Mutating an antibody Fv against a RelE/ParE family toxin

The target is a type II toxin-antitoxin system RelE/ParE family toxin from Mobiluncus mulieris.

Target sequence: MSWEIIFSDEVAAWYQGLDLKTMNKADAVLSLLAEKGNQLRMPHSKALGSGLYELRFDANRVSHRITYVFEPVAKVITLTAFRKQRQNERQEIERARRVQERYLRAREEGKRDD

Starting heavy and light chains, each numbered sequentially: VH: EVQLVESGGGLVQPGGSLRLSCAASGFTLSSYFIHWVRQAPGKGLEWVARIHPKYGVKRYADSVKGRFTISADTSKNTAYLQMNSLRAEDTAVYYCAKSSWSGWGLGFNVWGQGTLVTVSS VL: DIQMTQSPSSLSASVGDRVTITCRASQDLYAVGINLLAWYQQKPGKAPKLLIYWADRLQSGVPSRFSGSGSGTDFTLTISSLQPEDFATYYCQQLADGPWTFGQGTKVEIK

Modelled complex:
């Protein structure tokens, strides 16, 4: 069973800007996430707490991170993409949590129409 | 039932143009990579192009860059291959194929029946 | 570009035989813990059908007599007990680096 991966606007823009070699590696790790879903582990996925996860890969000596959450039924919702640098990781994780909160709020508002 | 149906093939002169269509049913086209793969008569398979329709991400084989354009109309659940400056070596059956977002690593799991393009004087 | 070479180019076998087809890549296909190689079956006049992905994972609906093995640059498709419906041409495809090239094909004929 394959998991559906849904790009946020940010992640889509990041993906469109990748050079070919980086995009090939991103696609490979996204393929792994689509197959494994919530069973994907380090070194490719790290749980950040409160339902937030980060997908991890290296390309051209750059460490890339894509943050995401899971949704029923077998969906991965991507939130942010960033290049890991020694001093930016905490700030990027906090930003991803704010994006997560906005996503969850919007989802709850959409449900009231049901 | 998940299906892809190609159309638009035919006979065209060298230097001419042709537009192929790949109509999807049973799934939402925009959620998946869509590929074009061609097969010259009696020959093997050659990947041509791909698009992710929702995100507009495209790639082309070197043999067709600058001459072919892949596109999609998500409101019609259809992908397209615009072929310009056609050459005899473009003669082939053209297949469209679907993969998941992660799908080239998973292979191409749904194929259409193919449409024949013949480039001849 | 990664070149894919299949062997043999054709073979003949009897129903019930074990058949192996090999595929060699000019570069390593291993990435992120997986081998990015697929196998397809194509019958005359028909589109290819996916058999195996990630070198050894059987696609849904494909008979269990089909299996894939190998890693890195060397891969094998095995049909454990050949059936009359297995007469076809088989292709490998690398999915590690674009363009995503196919092998030249192996035609399997039933005696």
């Amino acid at each position: 069973m394959s998991w559906e991966i849904i790009f946020s606007d940010e992640v889509a823009a990041w993906y469109q800007g990748l050079d070919l070699k980086t995009m090939n590696k991103a696609d490979a790790v996204l393929s792994l996430l689509a197959e494994k879903g919530n069973q994907l582990r380090m070194p490719h996925s790290k749980a950040l707490g409160s339902g937030l996860y980060e997908l991890r890969f290296d390309a051209n000596r750059v460490s890339h991170r894509i943050t995401y959450v899971f949704e029923p039924v077998a969906k991965v919702i991507t939130l942010t993409a960033f290049r890991k640098q020694r001093q930016n990781e905490r700030q990027e994780i906090e930003r991803a949590r704010r994006v997560q909160e906005r996503y969850l709020r919007a989802r709850e508002e959409g449900k009231r129409d049901d | 039932e998940v299906q892809l149906v190609e159309s638009g093939g035919g006979l065209v002169q060298p230097g001419g143009s042709l537009r192929l269509s790949c109509a999807a049913s049973g799934f939402t086209l925009s959620s998946y990579f869509i590929h074009w793969v061609r097969q010259a008569p009696g020959k093997g398979l050659e990947w041509v192009a791909r698009i992710h329709p929702k995100y507009g991400v495209k790639r082309y084989a070197d043999s067709v860059k600058g001459r072919f354009t892949i596109s999609a109309d998500t409101s019609k659940n259809t992908a397209y291959l615009q072929m310009n400056s056609l050459r005899a070596e473009d003669t082939a059956v053209y297949y469209c194929a679907k993969s998941s977002w992660s799908g080239w690593g998973l292979g191409f799991n749904v194929w259409g029946q193919g449409t024949l393009v013949t480039v001849s004087s | 570009d990664i070149q894919m070479t299949q062997s043999p180019s054709s073979l003949s076998a009897s129903v019930g035989d074990r058949v192996t087809i090999t595929c060699r890549a000019s570069q390593d296909l291993y990435a992120v813990g997986i081998n990015l190689l697929a196998w397809y079956q194509q019958k005359p006049g028909k589109a290819p059908k996916l058999l195996i992905y990630w070198a050894d994972r059987l696609q849904s609906g494909v008979p269990s007599r089909f299996s894939g093995s190998g890693s890195g640059t060397d891969f094998t498709l095995t049909i454990s007990s050949l059936q009359p419906e297995d007469f076809a041409t088989y292709y490998c495809q690398q999915l590690a680096d674009g363009p995503w090239t196919f092998g030249q094909g192996t035609k399997v004929e039933i005696k």

Every structure and outcome here is a computed prediction, and none has been checked by experiment.

1. Does heavy G103E+L106M, in CDR-H3, weaken the interaction with the target? Result: No, the interaction is predicted to tighten, and this design becomes the current lead. Heavy Gly103 only grazed target Ser31, as heavy Leu106 did target Ser2 and Glu35, and neither replacement makes a lasting contact. The gain may be indirect: heavy Trp101 now packs against and hydrogen-bonds to target Asp27, and heavy Arg59 bonds to the backbone of target Leu18, although light Trp54 leaves target Leu32. Neither mutation can be credited alone.

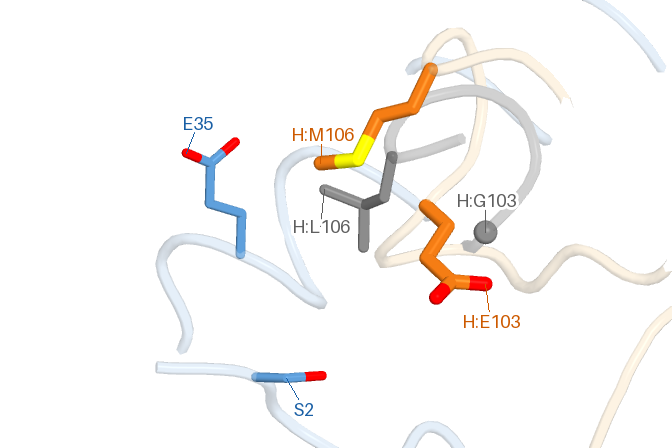
Heavy G103E+L106M near target Ser2 and Glu35, with old side chains in gray, new ones in orange and target residues in blue. Each close-up shows one of several predicted models, with close polar atoms joined by dashes; some don't hold up in repeat predictions, and the text doesn't count them.

2. Does light D97K, in CDR-L3, make the association less stable? Result: Yes, it is predicted to become far less stable. Light Asp97 forms a salt bridge with target Lys21 and a hydrogen bond with target Asn24. With lysine there, no reliable binding arrangement emerges. A likely reason is that the mutation replaces an attraction with two positive charges facing each other.

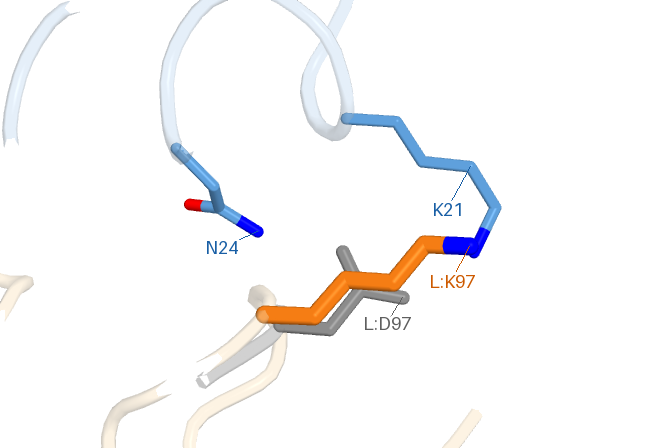
Light D97K overlaid on the current lead's pose, with target Lys21 and Asn24.

3. Would heavy W104G, in CDR-H3, hurt how the binder sticks? Result: No, it should actually help a great deal, and it is carried into the current lead. Heavy Trp104 lay against target Asp27 and Ser31, whereas glycine has no stable contact. Its neighbors gain, however: heavy Ser102 hydrogen-bonds to target Ser2 and the backbone of target Trp3, and heavy Met106 settles against target Asp27. Light Val32 gives up its contact with target Leu32. Removing the bulky ring plausibly gives the loop room and flexibility to fit better, so a residue that touches the target may still be in the way.

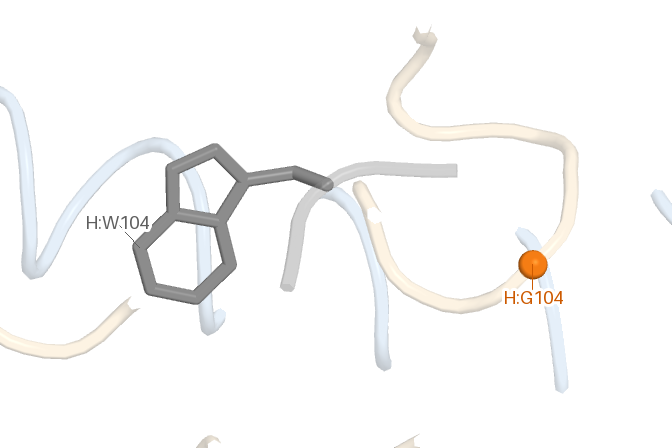
Heavy W104G with the two binders overlaid, and no target residue near enough to draw.

4. Does heavy R59K+light G98V weaken the interaction? Result: No, the modelled interaction is essentially unaffected, so the current lead stays. In CDR-H2, heavy Lys59 keeps arginine's packing on target Leu20 and Met23 but lacks its bond to the target Leu18 backbone. In CDR-L3, light Val98 skims target Leu20 and Asn24 just as glycine did. Light Trp100 loses its packing on target Leu20 and its bond to target Asn24, while light Tyr53 gains a bond to target Glu35. These shifts may offset one another.

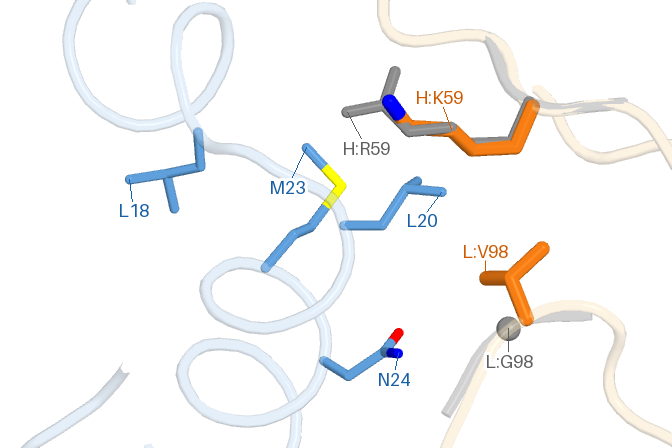
Heavy R59K+light G98V with target Leu18, Leu20, Met23 and Asn24.

5. Does heavy V57P+S102Y make the association less stable? Result: No, predicted stability is about the same, and the pair is not kept. In CDR-H2, heavy Pro57 covers target Tyr15, Gln16 and Met23, as the similarly compact, nonpolar valine did. In CDR-H3, heavy Tyr102 trades serine's bonds to target Ser2 and Trp3 for a bond to the target Ile5 backbone and packing on target Trp3, Glu4, Ile5 and Ala34. The wider footprint brings no net gain in this pairing.

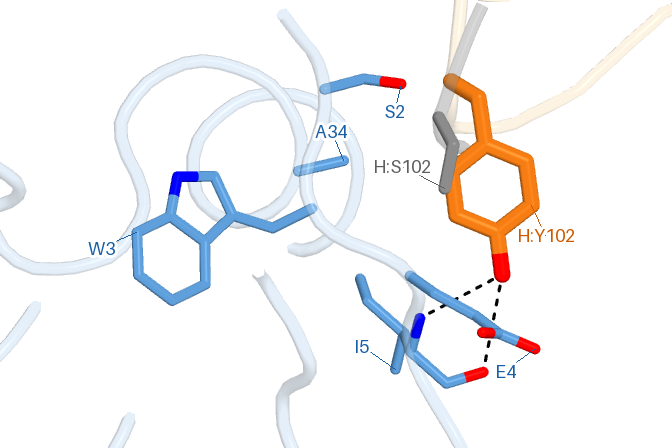
Heavy S102Y with target Ser2, Trp3, Glu4, Ile5 and Ala34.

6. Would light Y53D, in the framework, hurt how the binder sticks? Result: No, it likely has no real effect, and the current lead stands. Light Tyr53 only brushes target Glu35, and the shorter aspartate makes no lasting contact, perhaps staying too far away for the like charges to matter. Elsewhere, light Val32 exchanges its backbone hydrogen bond to target His44 for packing on the same residue.

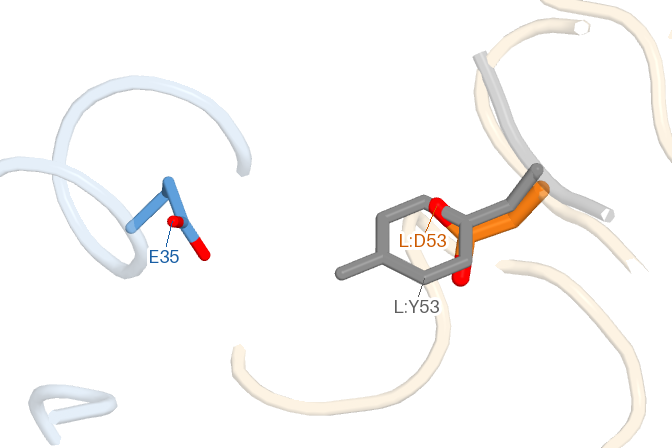
Light Y53D with target Glu35.

7. Does heavy S102Y+M106S, in CDR-H3, weaken the interaction? Result: Yes, it is predicted to weaken it severely. In the current lead, heavy Ser102 bonds to target Ser2 and Trp3, and heavy Met106 rests on target Asp27. The variant finds no dependable pose. Since heavy Tyr102 was tolerated in round 5, suspicion falls on replacing the long methionine with a small polar serine, though the combination itself could be responsible.

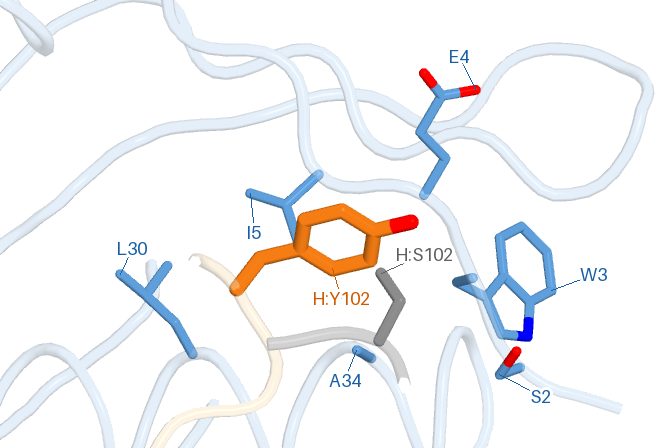
Heavy S102Y overlaid on the current lead's pose, with target Ser2, Trp3, Glu4, Ile5, Leu30 and Ala34.

8. Does heavy Y55N, in CDR-H2, make the association less stable? Result: Yes, the computed association becomes less stable. Heavy Tyr55 bridges a target strand and helix: it packs on target Phe7 and bonds to that residue's backbone, while its own backbone bonds to target Gln16. Asparagine lies against target Phe7 and Tyr15 but makes none of this hydrogen bonding. The loop may therefore be less well anchored.

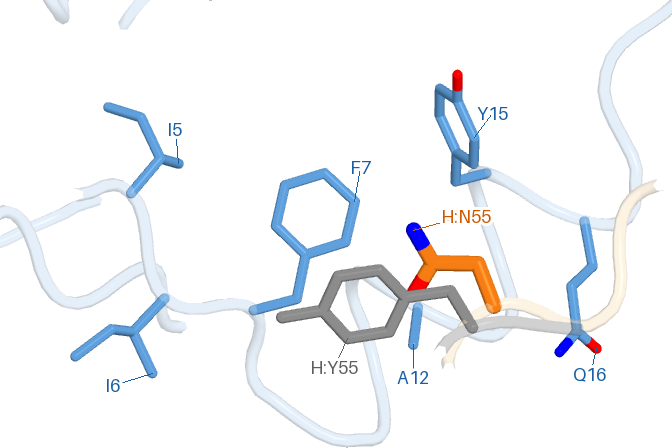
Heavy Y55N with target Ile5, Ile6, Phe7, Ala12, Tyr15 and Gln16.

9. Would heavy G56Y, in CDR-H2, hurt how the binder sticks? Result: No, little effect is expected, and the mutation is not adopted. Glycine and tyrosine alike make only glancing contact with target Gln16. The added ring probably points away from the interface, where it neither clashes nor contributes.

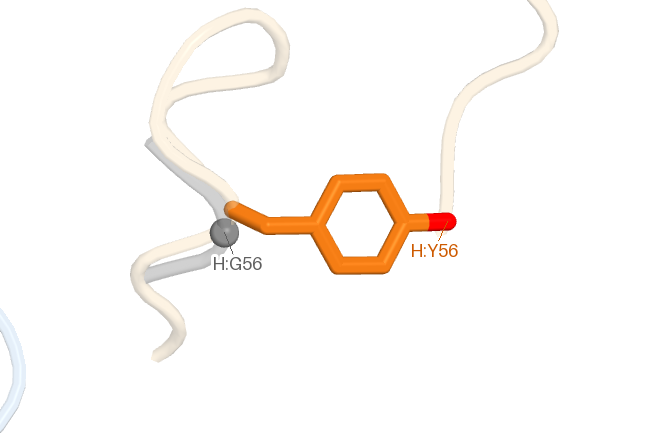
Heavy G56Y, with no target residue near enough to draw.

10. Does light Y53S weaken the interaction? Result: No, the predicted interaction hardly changes, and the current lead stays. Serine gives up tyrosine's faint touch on target Glu35, while light Val32 adds packing on target His44. Together with round 6, this suggests that the current lead depends little on this framework side chain.

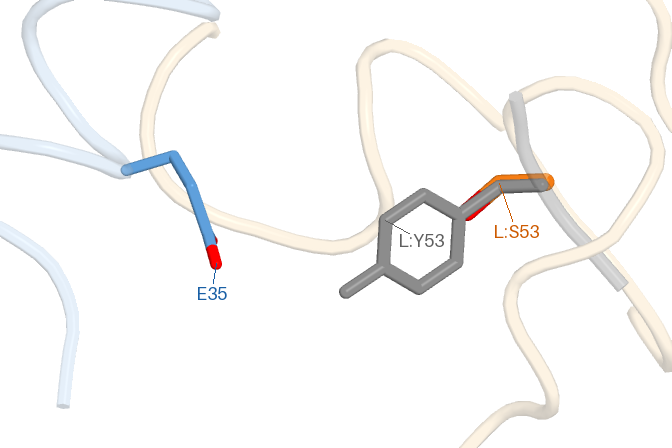
Light Y53S with target Glu35.

11. Does light A96S, in CDR-L3, make the association less stable? Result: No, modelled stability is about the same, so alanine stays. Light Ala96 scarcely reaches target Asn24, and light Ser96 hydrogen-bonds to it through its backbone. That bond does not use the new hydroxyl and may reflect only a small shift of the loop.

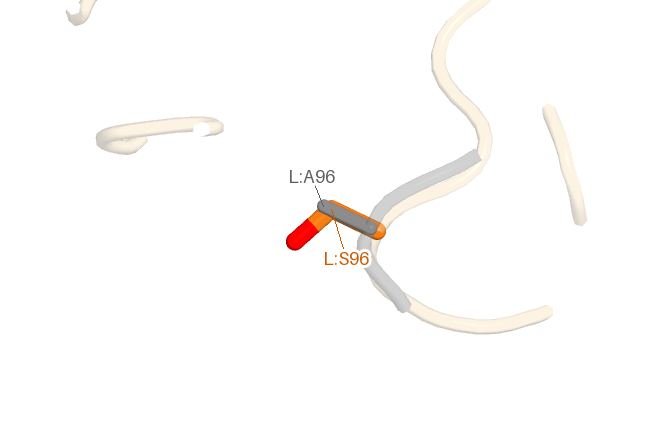
Light A96S, with no target residue near enough to draw.

12. Would light G98D, in CDR-L3, hurt how the binder sticks? Result: No, it is unlikely to make a real difference, and it is not carried forward. Where glycine skimmed target Leu20 and Asn24, aspartate packs on target Leu20, but light Trp100 loses its own contact with that leucine. One contact seems simply to replace another.

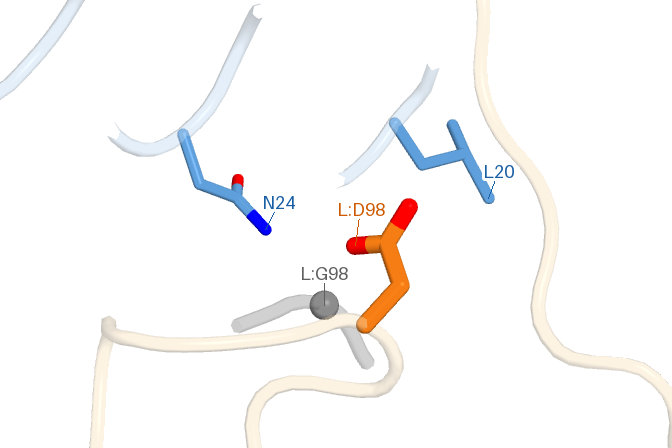
Light G98D with target Leu20 and Asn24.

13. Does light L36M, in CDR-L1, weaken the interaction? Result: No, the computed interaction is essentially unchanged, and leucine stays. Both side chains rest on target Ala28 in the helix. They are hydrophobic and similar in size, which probably lets either cover this small nonpolar spot.

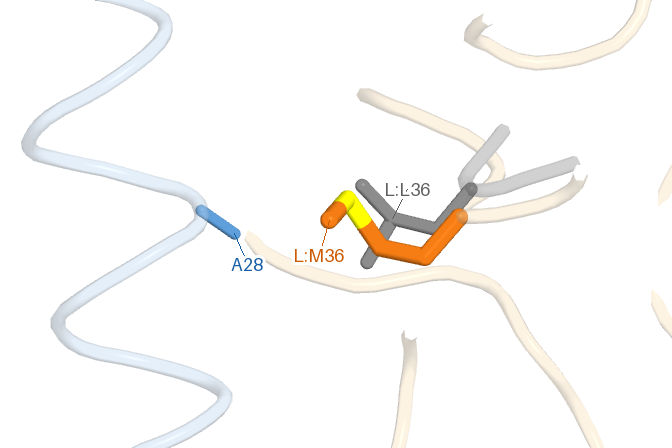
Light L36M with target Ala28.

14. Does heavy Y55K+light L36Y make the association less stable? Result: Yes, predicted stability falls sharply. The mutations alter heavy Tyr55, which holds target Phe7 and Gln16, and light Leu36, which rests on target Ala28. No credible pose is found for the variant. Lysine may suit the aromatic patch poorly, or tyrosine may crowd the target helix, but this round cannot separate the two.

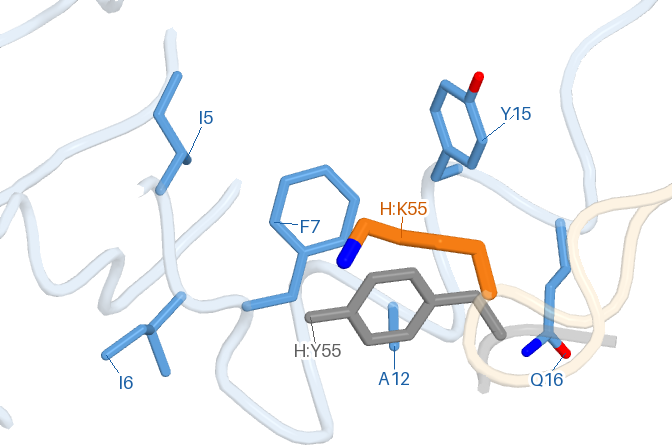
Heavy Y55K with target Ile5, Ile6, Phe7, Ala12, Tyr15 and Gln16.

15. Would heavy Y55Q+light I34F hurt how the binder sticks? Result: Yes, it is predicted to hurt badly. Heavy Gln55 packs on target Phe7 and bonds to the backbone of target Ile5 and Phe7, but the link to target Gln16 is gone. In CDR-L1, light Phe34 presses on target Leu32, where isoleucine only grazed target Ala28 and Leu32. Heavy Ser102 also loses its bond to target Trp3, and light Trp54 its packing on target Glu35. The new contacts may come at the expense of the wider fit, though neither mutation can be blamed alone.

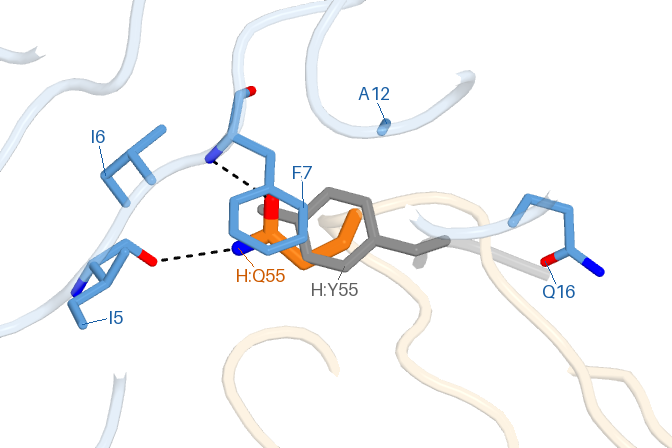
Heavy Y55Q with target Ile5, Ile6, Phe7, Ala12 and Gln16.

16. Does heavy Y55S weaken the interaction? Result: No, the predicted interaction is about as strong, and the current lead stands. Serine leaves target Phe7, but it packs on target Ala12 and Tyr15 and keeps the backbone bond to target Gln16. Heavy His52 and Lys54 take over on target Phe7, with heavy His52 also reaching target Tyr15, while the light chain loses contacts with target Ala28, Leu32 and His44. The ring thus appears replaceable when neighbors fill in and the Gln16 bond survives, a bond that asparagine and glutamine lacked.

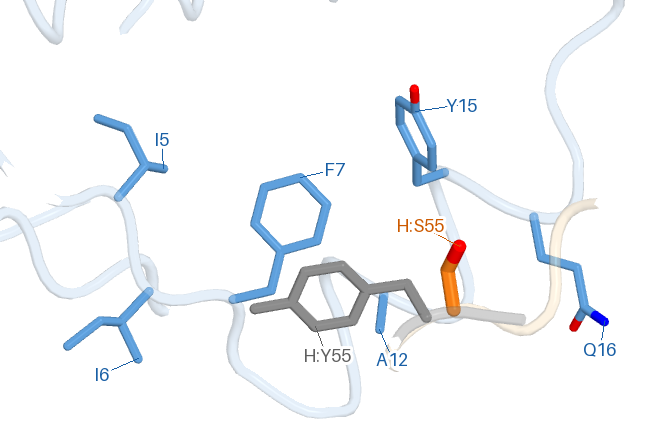
Heavy Y55S with target Ile5, Ile6, Phe7, Ala12, Tyr15 and Gln16.

17. Does light I34V, in CDR-L1, make the association less stable? Result: No, stability is expected to be much the same, and isoleucine stays. It barely reaches target Ala28 and Leu32, and valine grazes only target Leu32. Trimming so marginal a side chain appears to cost little.

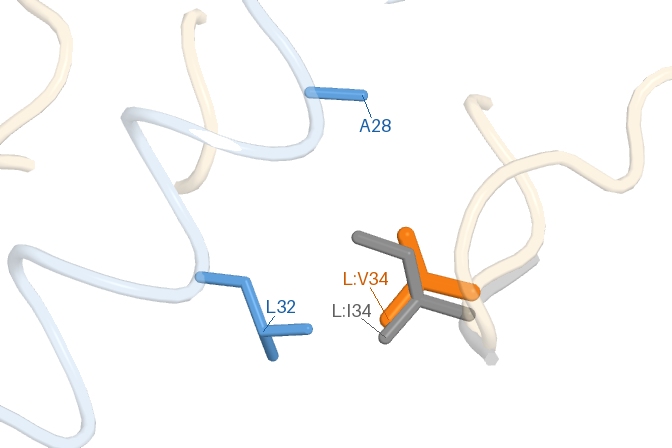
Light I34V with target Ala28 and Leu32.

The best design is the lead from round 3, carrying heavy G103E+W104G+L106M, and it is predicted to bind far better than the starting design.

Final sequences: VH: EVQLVESGGGLVQPGGSLRLSCAASGFTLSSYFIHWVRQAPGKGLEWVARIHPKYGVKRYADSVKGRFTISADTSKNTAYLQMNSLRAEDTAVYYCAKSSWSEGGMGFNVWGQGTLVTVSS VL: DIQMTQSPSSLSASVGDRVTITCRASQDLYAVGINLLAWYQQKPGKAPKLLIYWADRLQSGVPSRFSGSGSGTDFTLTISSLQPEDFATYYCQQLADGPWTFGQGTKVEIK

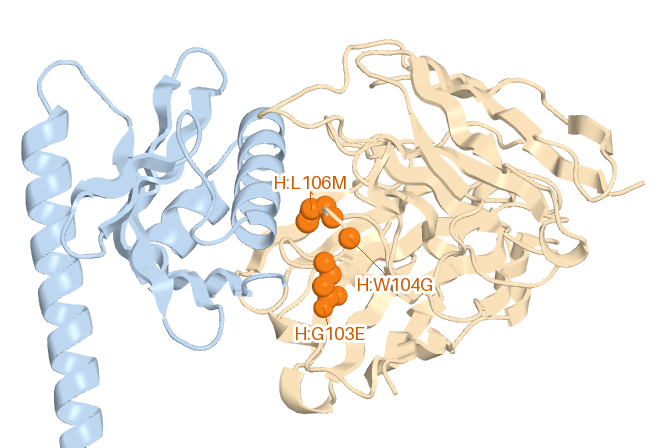
The whole final complex, with the target in pale blue, the binder in pale orange and side chains that differ from the start as orange spheres.

What does this target want from a binder? The predictions favor aromatic and nonpolar cover for its hydrophobic surface. Heavy Trp101 spans target Ile5, Phe7, Tyr15 and Leu30, while heavy Phe33 and a compact residue at heavy 57 also meet target Tyr15. Heavy Arg59 and light Trp100 cover target Leu20, light Val32 and a leucine or methionine at light 36 cover target Ala28, and light Trp54 lies along target Ser31, Leu32 and Glu35. Complementary charges accompany this packing: heavy Arg50 pairs with target Asp27, light Arg57 with target Glu35, and light Asp97 bonds to target Asn24 near Lys21. Of these charged residues, only light Asp97 was varied.

In CDR-H3, the predictions favor glycine at heavy 104, with Ser102 reaching the target's N-terminus and Met106 against target Asp27. At heavy 55 they favor tyrosine or serine, which preserve the backbone bond to target Gln16. They argue against lysine at light 97, tryptophan at heavy 104 and asparagine at heavy 55, and against the pairs heavy S102Y+M106S, heavy Y55K+light L36Y and heavy Y55Q+light I34F. The substitutions tried at heavy 56 and light 53, 96 and 98 are tolerated but offer no predicted gain.